Engineer: The target is a bacterial cytoplasmic protein, or possibly one domain of it: MAARLSELKRQGGAEVEAHIHCANHRQEMEASNIASCFYCCTSFPAARIDDWVDDGGTAMCPECGIDSVIGDASGFPVSDEAFLRRMHSIWF

The starting design is a 92-residue minibinder: GIEEFKKSLSPPDQDLFKLILKRLEFSKNEGVYDEFKEAVKSGKADEYVKELVDNKLPFSPPRLDLYEDIEEAYENMKKYTKILLDYLVANQ

The predicted pose of the binder on its target:
């Protein structure tokens, strides 16, 4: 488990780099218009987020509850379905 | 109770408990509750929980980075998953 995570971080790539934007991102989420979950591959207005963990720092997906949400203020193509599906494949 | 147990946990583990609860609620329609009930009847509950954590509960690098002891976090994920499944099955 830990060895797999280390290998993925070493490989790099946009879908790997984007992963660190799914936690402790409250300010980035507040600056976002659209957010997406790469577990259920759903996009939604960031304003729909109504539940948080990590002392209010990390969003939970309003569709599936998983803490795998990235906002568009991250600079990654969060509304691109292919991007979301690639992230799902890497991390899930 | 379940709420008293949750409150006895460290803040990071309270968040983990909440995330596991949400993931199990979203897994309801995938037959997880019935499978767990069968595993309990056959004395295989711990094996089932391990397979569920390994295959269906996502590990994300930011979530794991909250823990200095990744093996302890993994054991806690299994422990909390079993506790929550017992609760959810009893209250369905």
């Amino acid at each position: 488990m830990a060895a797999r995570l280390s290998e993925l971080k070493r490989q790099g790539g946009a879908e790997v780099e984007a992963h660190i934007h799914c936690a402790n991102h409250r300010q980035e989420m507040e600056a976002s218009n659209i957010a997406s979950c790469f577990y259920c591959c759903t996009s939604f207005p960031a304003a729909r987020i109504d539940d948080w963990v990590d002392d209010g720092g990390t969003a939970m997906c309003p569709e599936c509850g998983i803490d795998s949400v990235i906002g568009d203020a991250s600079g990654f193509p969060v509304s691109d379905e292919a991007f979301l599906r690639r992230m799902h494949s890497i991390w899930f | 109770g379940i709420e008293e147990f949750k409150k006895s946990l460290s803040p990071p583990d309270q968040d983990l408990f909440k995330l596991i609860l949400k993931r199990l609620e979203f897994s309801k329609n995938e037959g997880v509750y019935d499978e767990f009930k069968e595993a309990v009847k056959s004395g295989k509950a711990d094996e089932y929980v391990k397979e569920l954590v390994d295959n269906k509960l996502p590990f994300s690098p930011p979530r794991l980075d909250l823990y200095e002891d990744i093996e302890e976090a993994y054991e806690n994920m299994k422990k909390y998953t079993k506790i929550l499944l017992d609760y959810l099955v009893a209250n369905q």

What does the site look like?

Analyst: Everything said here about structure and binding comes from computed predictions, not measurements. The site is mostly loops, where the target's acidic D51, D54 and D67 lie among nonpolar V53, M60 and I66. The binder meets it with helix 2, through D15, K18, L19, K22, R23 and F26, and with helix 5, whose R63 forms salt bridges to target D54 and D67.

Engineer: What does R23P do in the binder's helix 2?

Analyst: Predicted stability is about the same, so the start remains the current lead. Proline rests against target I66, as arginine does. It usually strains a helix, but no cost shows here.

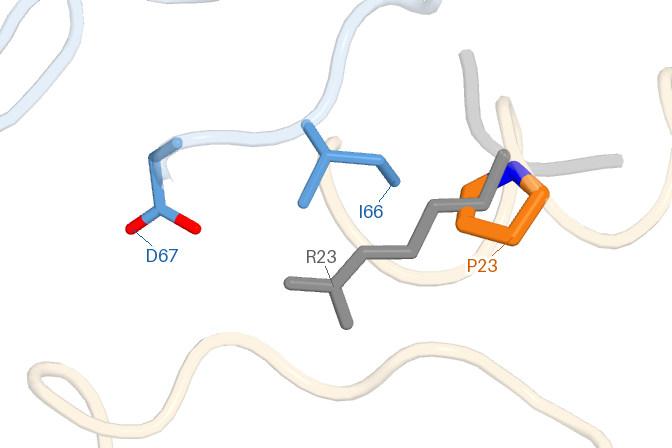
Binder edit R23P near target I66 and D67, with the old side chain gray, the new one orange and target residues blue. Here and below, any dashes link polar atoms that lie close in one sampled model; the discussion ignores those that don't recur across predictions.

Engineer: And F26P, a turn further along?

Analyst: It too is predicted to leave stability unchanged, and is not kept. The ring's contacts with target E63 and C64 disappear, and binder K18 leaves target V53. The ring seems to contribute little overall.

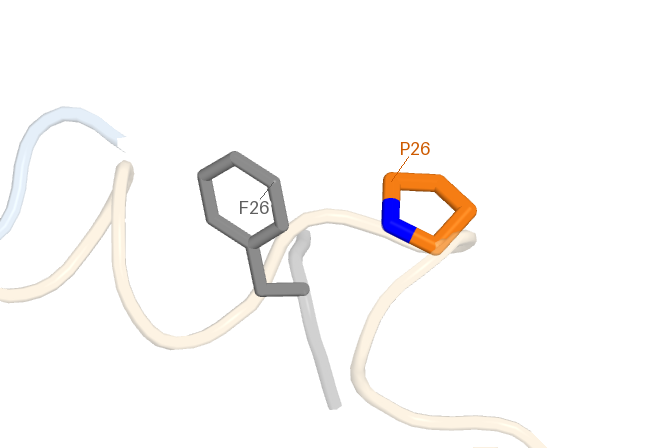
F26P, with the old binder laid onto the new pose and no target residue close enough to draw.

Engineer: What about K18M with K22M?

Analyst: The pair is predicted to destabilize the complex and is dropped. In the current lead, K18 forms a salt bridge with target D51 and a hydrogen bond to the W52 backbone, and both lysines touch target M60. The variant cannot be placed reliably. Removing two positive charges beside an acidic surface may be the cause.

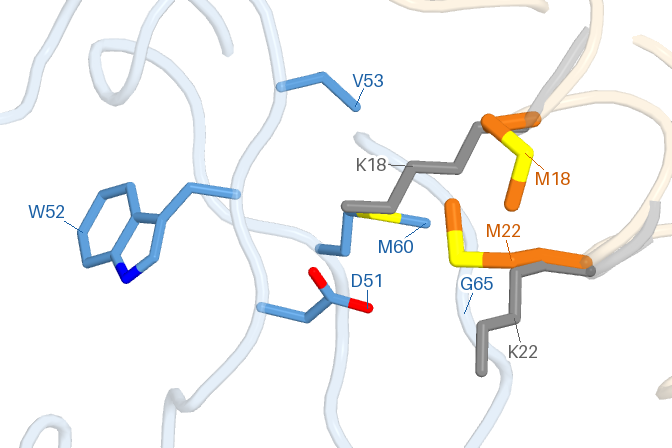
K18M and K22M laid onto the earlier pose, near target D51, W52, V53 and M60.

Engineer: In helix 5, how do P62Y and L66K fare?

Analyst: Together they are predicted to stabilize the complex, and both enter the current lead. The binder's proline touches target H19, whereas tyrosine lies against A23 and hydrogen-bonds to N24. Leucine only grazes target D54, while lysine forms a salt bridge with it. Either new polar link could explain the gain, which comes although binder K18 loses target V53.

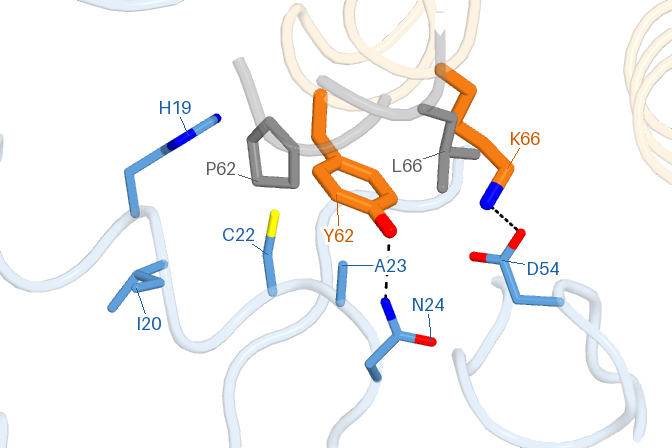
P62Y and L66K with target H19, A23, N24 and D54.

Engineer: The next step combines D15E and R63V.

Analyst: The prediction is a destabilized complex, so neither stays. Binder D15 touches target V53 and hydrogen-bonds to the D54 backbone, an arrangement the longer glutamate may not fit. Valine cannot replace arginine's salt bridges to target D54 and D67. Both are plausible costs, but the variant's position is too uncertain to inspect.

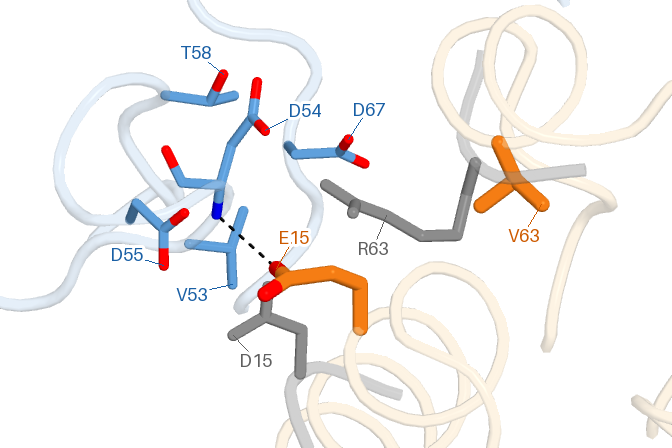
D15E and R63V with target V53, D54 and D67.

Engineer: What about F26V, with V40A in helix 3?

Analyst: This step is predicted to stabilize the complex, and both edits carry forward. Phenylalanine spans target E63, C64 and G65, while valine touches only C64. Binder position 40 has no lasting contact either way. The contacts do not explain the gain, and neither edit can be credited alone.

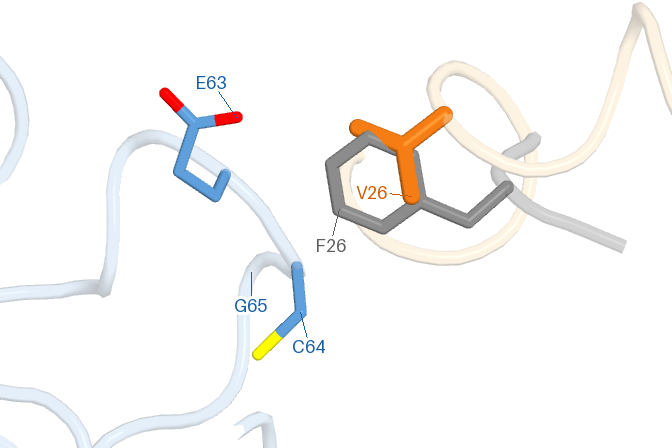
F26V beside target E63, C64 and G65.

Engineer: Then V26Y with R63N?

Analyst: They are predicted to destabilize the complex and are set aside. Tyrosine adds target Y39, but asparagine offers only a hydrogen bond to target D67 in place of arginine's salt bridges. The binder shifts, and its Y62 loses target A23 and N24. Lost charge pairing may be responsible, even though binder K66 now reaches target D67.

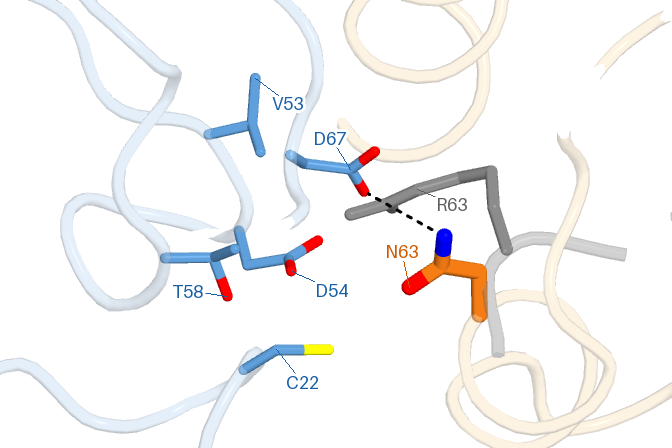
R63N with target D54, T58 and D67.

Engineer: How about L19I and Y62H, one in each of the two helices?

Analyst: They are predicted to stabilize the complex greatly, and both join the current lead. Isoleucine touches the same target residues as leucine: V53, M60 and D67. Histidine gives up target N24, sits against C22 and A23, and hydrogen-bonds to both the backbone and side chain of D67. Binder K18 and K22 also gain packing against target D51 and P62, respectively. A better fit of the branched isoleucine or of the smaller ring could be behind this.

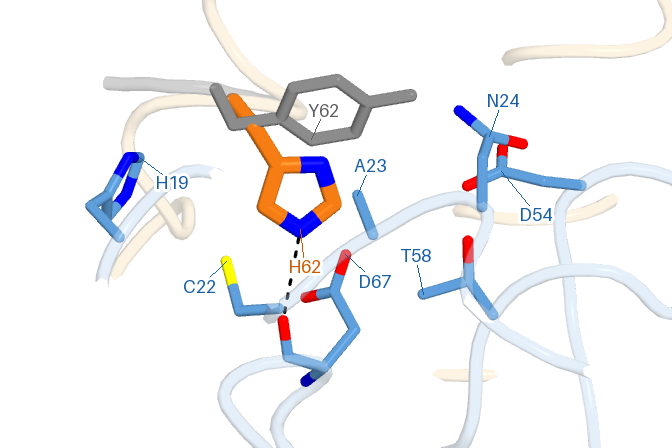
Y62H among target C22, A23, N24 and D67.

Engineer: What does K18M do alone?

Analyst: Modelled stability hardly moves, and lysine stays. Methionine loses the bonds to target D51 and W52 and only brushes V53 and M60, while binder K22 gains contact with D51. Perhaps K22 covers for its neighbour, which would fit the cost of replacing both in the starting design.

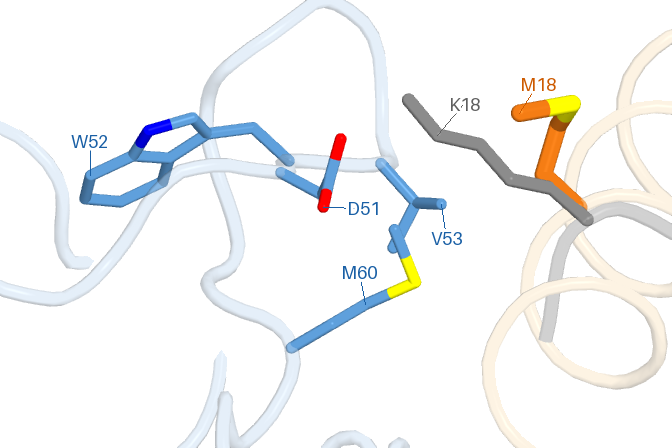
K18M near target D51, W52, V53 and M60.

Engineer: And D15M alone?

Analyst: It is predicted to destabilize the complex severely and is discarded. Methionine touches target V53 and D54 but loses the hydrogen bond to the D54 backbone, and binder I19 loses target D67. Aspartate looks mismatched beside another acid, yet its short, hydrogen-bonding side chain apparently outweighs the repulsion.

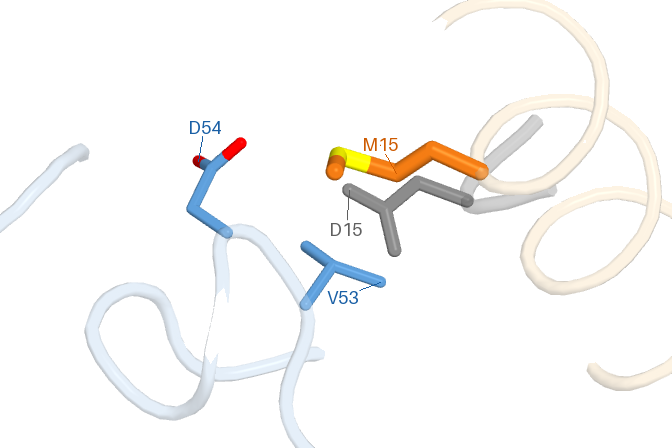
D15M beside target V53 and D54.

Engineer: What if D15Q comes with K18W?

Analyst: Strong destabilization is predicted, so the current lead holds. Glutamine keeps target V53 but lacks the backbone bond to D54. Tryptophan lies against target D51 and V53 without lysine's polar links, and the binder shifts. A polar group at position 15 may not suffice, though the bulky ring could share the blame.

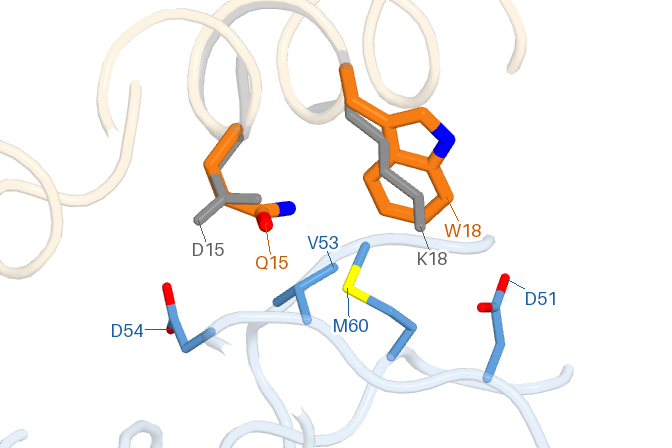
D15Q and K18W near target D51, V53, D54 and M60, with the old binder laid onto the new pose.

Engineer: Back at binder position 23, what about R23M?

Analyst: This edit is predicted to destabilize the complex and is not retained. In the current lead, arginine hydrogen-bonds to the target's C64 backbone and touches G65 and I66. Methionine keeps only I66. That bond is absent from the starting design, which may be why proline is tolerated there.

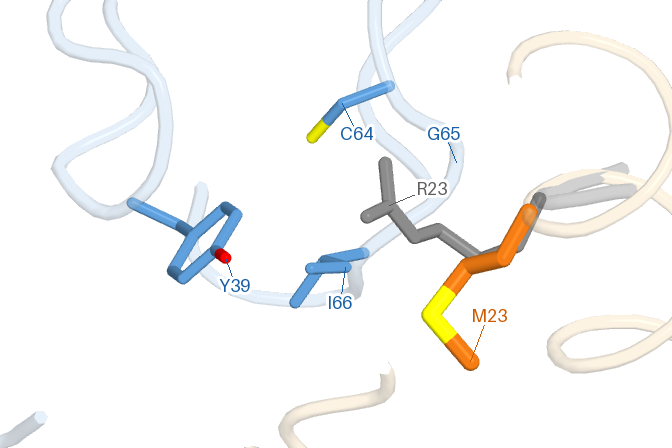
R23M with target C64, G65 and I66.

Engineer: Next are K18Y and H62W.

Analyst: The complex is predicted to be destabilized, and both are dropped. Tyrosine hydrogen-bonds to target D51 in place of the salt bridge. Tryptophan merely skims target C22 and D67, without histidine's hydrogen bonds. The binder moves, taking its I19 off target M60, so tryptophan may be too large for this spot.

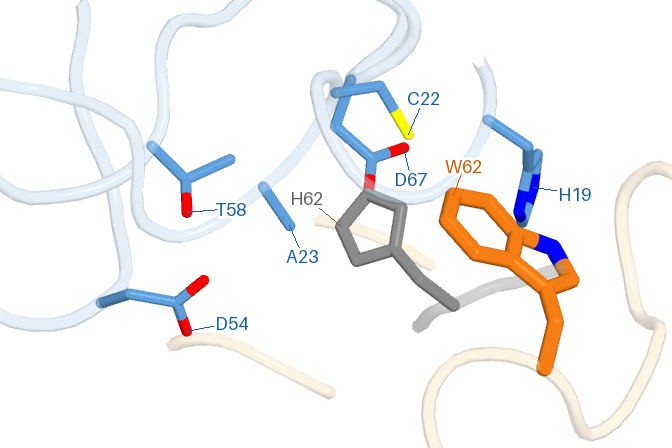
H62W among target C22, A23 and D67.

Engineer: What does S27L do in helix 2?

Analyst: It is predicted to stabilize the complex and becomes part of the current lead. Neither residue makes a persistent target contact, though binder K22 gains packing against target D51. Leucine favors helices more than serine does, so the effect may be indirect.

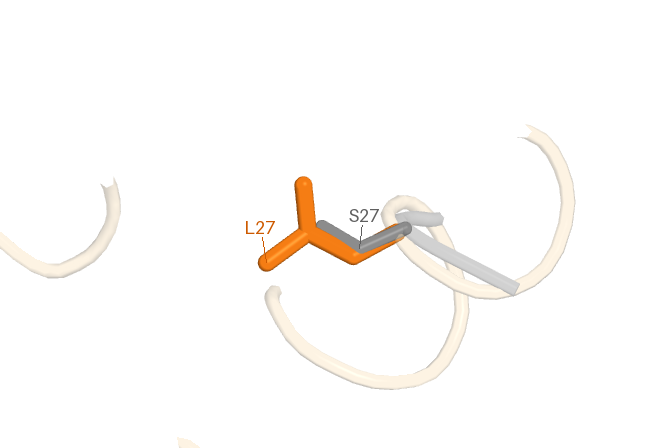
S27L, with no target residue close enough to draw.

Engineer: And I19V with V26N?

Analyst: That combination is predicted to destabilize the complex and is left behind. Valine at 19 keeps target M60 but loses V53 and D67, while asparagine still touches target C64. The shorter side chain at 19 may underfill its space, although the edits are not separated.

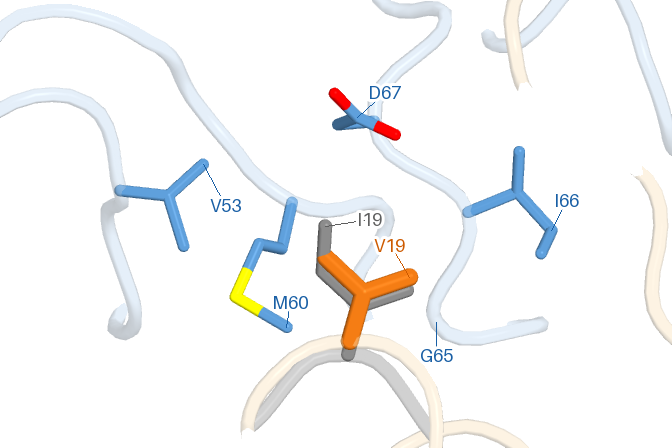
I19V with target V53, M60 and D67.

Engineer: How do D15R and I19L fare?

Analyst: They are predicted to destabilize the complex sharply, and neither is kept. Arginine gains salt bridges to target D54 and D67 but loses the backbone hydrogen bond, and binder S60 loses its hold on D67. Leucine keeps isoleucine's partners. Complementary charge evidently cannot make up for whatever fit is lost at either position.

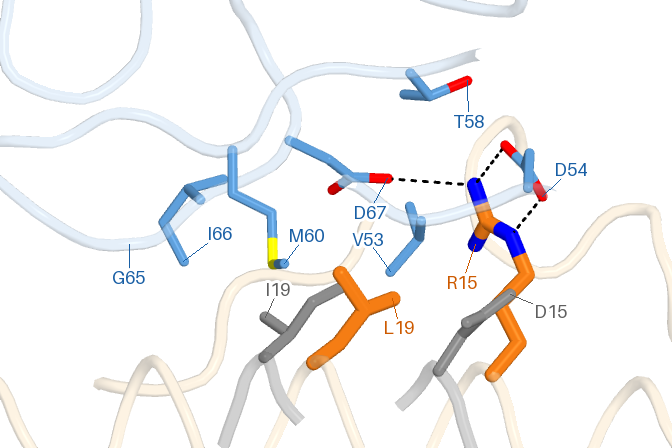
D15R and I19L with target V53, D54, M60 and D67.

Engineer: What about G1S, at the binder's N-terminus, with H62T?

Analyst: No real change in stability is predicted, so the current lead stands. Position 1 has no consistent target contact. Threonine keeps target A23 but loses C22 and the bonds to D67, while binder S60 and P61 pick up target F92 and H19, respectively. Histidine's hydrogen bonds therefore seem replaceable.

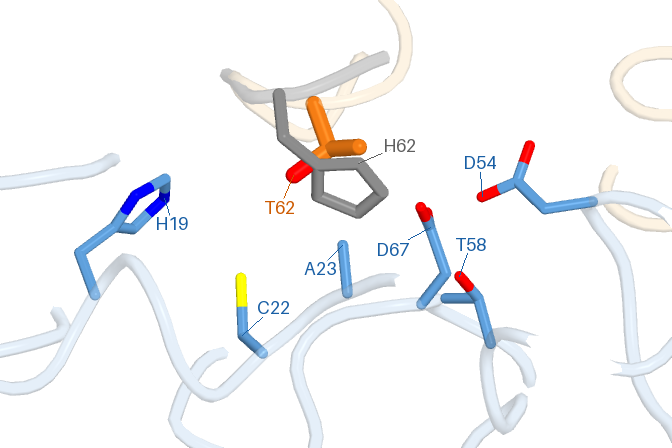
H62T near target H19, C22, A23 and D67.

Engineer: And I19L with R23S?

Analyst: A large destabilization is predicted, and the pair is rejected. Serine loses the bond to the target's C64 backbone and scarcely reaches I66. Binder K18 loses its bond to target W52, and K22 its salt bridge to target D50. Leucine again keeps the same partners, but its presence in two steep declines hints that shape matters there.

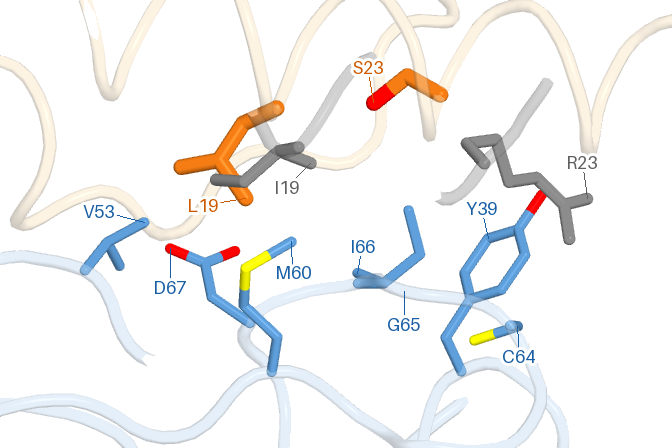
I19L and R23S with target V53, M60, C64, I66 and D67.

Engineer: What does K18Y do by itself?

Analyst: The complex is predicted to be about as stable as before, and lysine remains. Tyrosine hydrogen-bonds to target D51 and still touches M60, though binder K22 loses its salt bridges to target D50 and D51. This tolerance points to H62W as the likelier cost in the earlier pair.

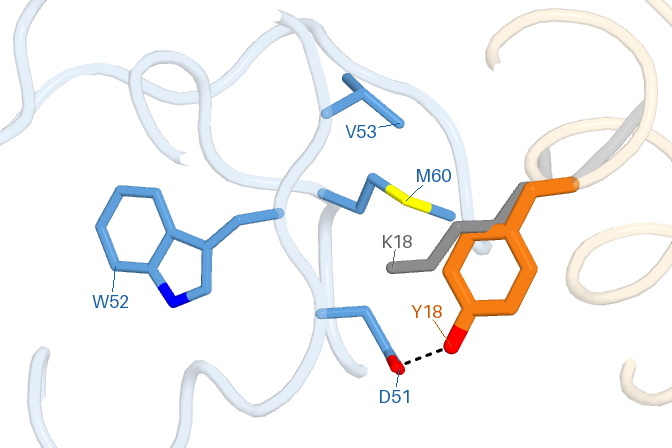
K18Y near target D51, W52, V53 and M60.

Engineer: Which design comes out best overall?

Analyst: The one carrying L19I, F26V, S27L, V40A, P62H and L66K. Its complex is predicted to be far more stable than the starting one, with a confidently modelled interface. Its sequence is: GIEEFKKSLSPPDQDLFKIILKRLEVLKNEGVYDEFKEAAKSGKADEYVKELVDNKLPFSPHRLDKYEDIEEAYENMKKYTKILLDYLVANQ

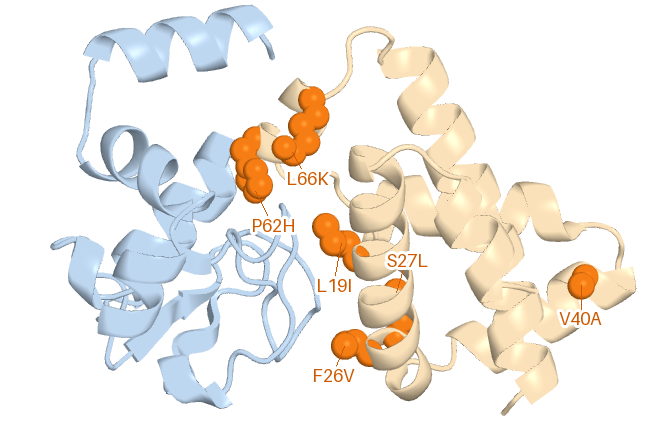
The whole final complex, with the target pale blue, the binder pale orange and side chains that differ from the start as orange spheres.

Engineer: So what does this target want from a binder?

Analyst: On binder helix 2, the predictions favor aspartate at 15 for the target's D54 backbone, isoleucine at 19 against V53, M60 and D67, and arginine at 23 for the C64 backbone. Lysines at 18 and 22 suit target D50 and D51, though 18 also accepts methionine or tyrosine. Valine suffices at 26, and leucine at 27 helps without steady contact.

On helix 5, they favor a modest polar side chain at 62, histidine or threonine, and positive charges at 63 and 66 facing the target's D54 and D67 patch. The preferences there, and at 19 and 22, rest on paired edits. The predictions argue against replacing binder D15 just because it sits near an acid, removing both helix 2 lysines, giving up either interface arginine, shortening position 19 or putting tryptophan at 62.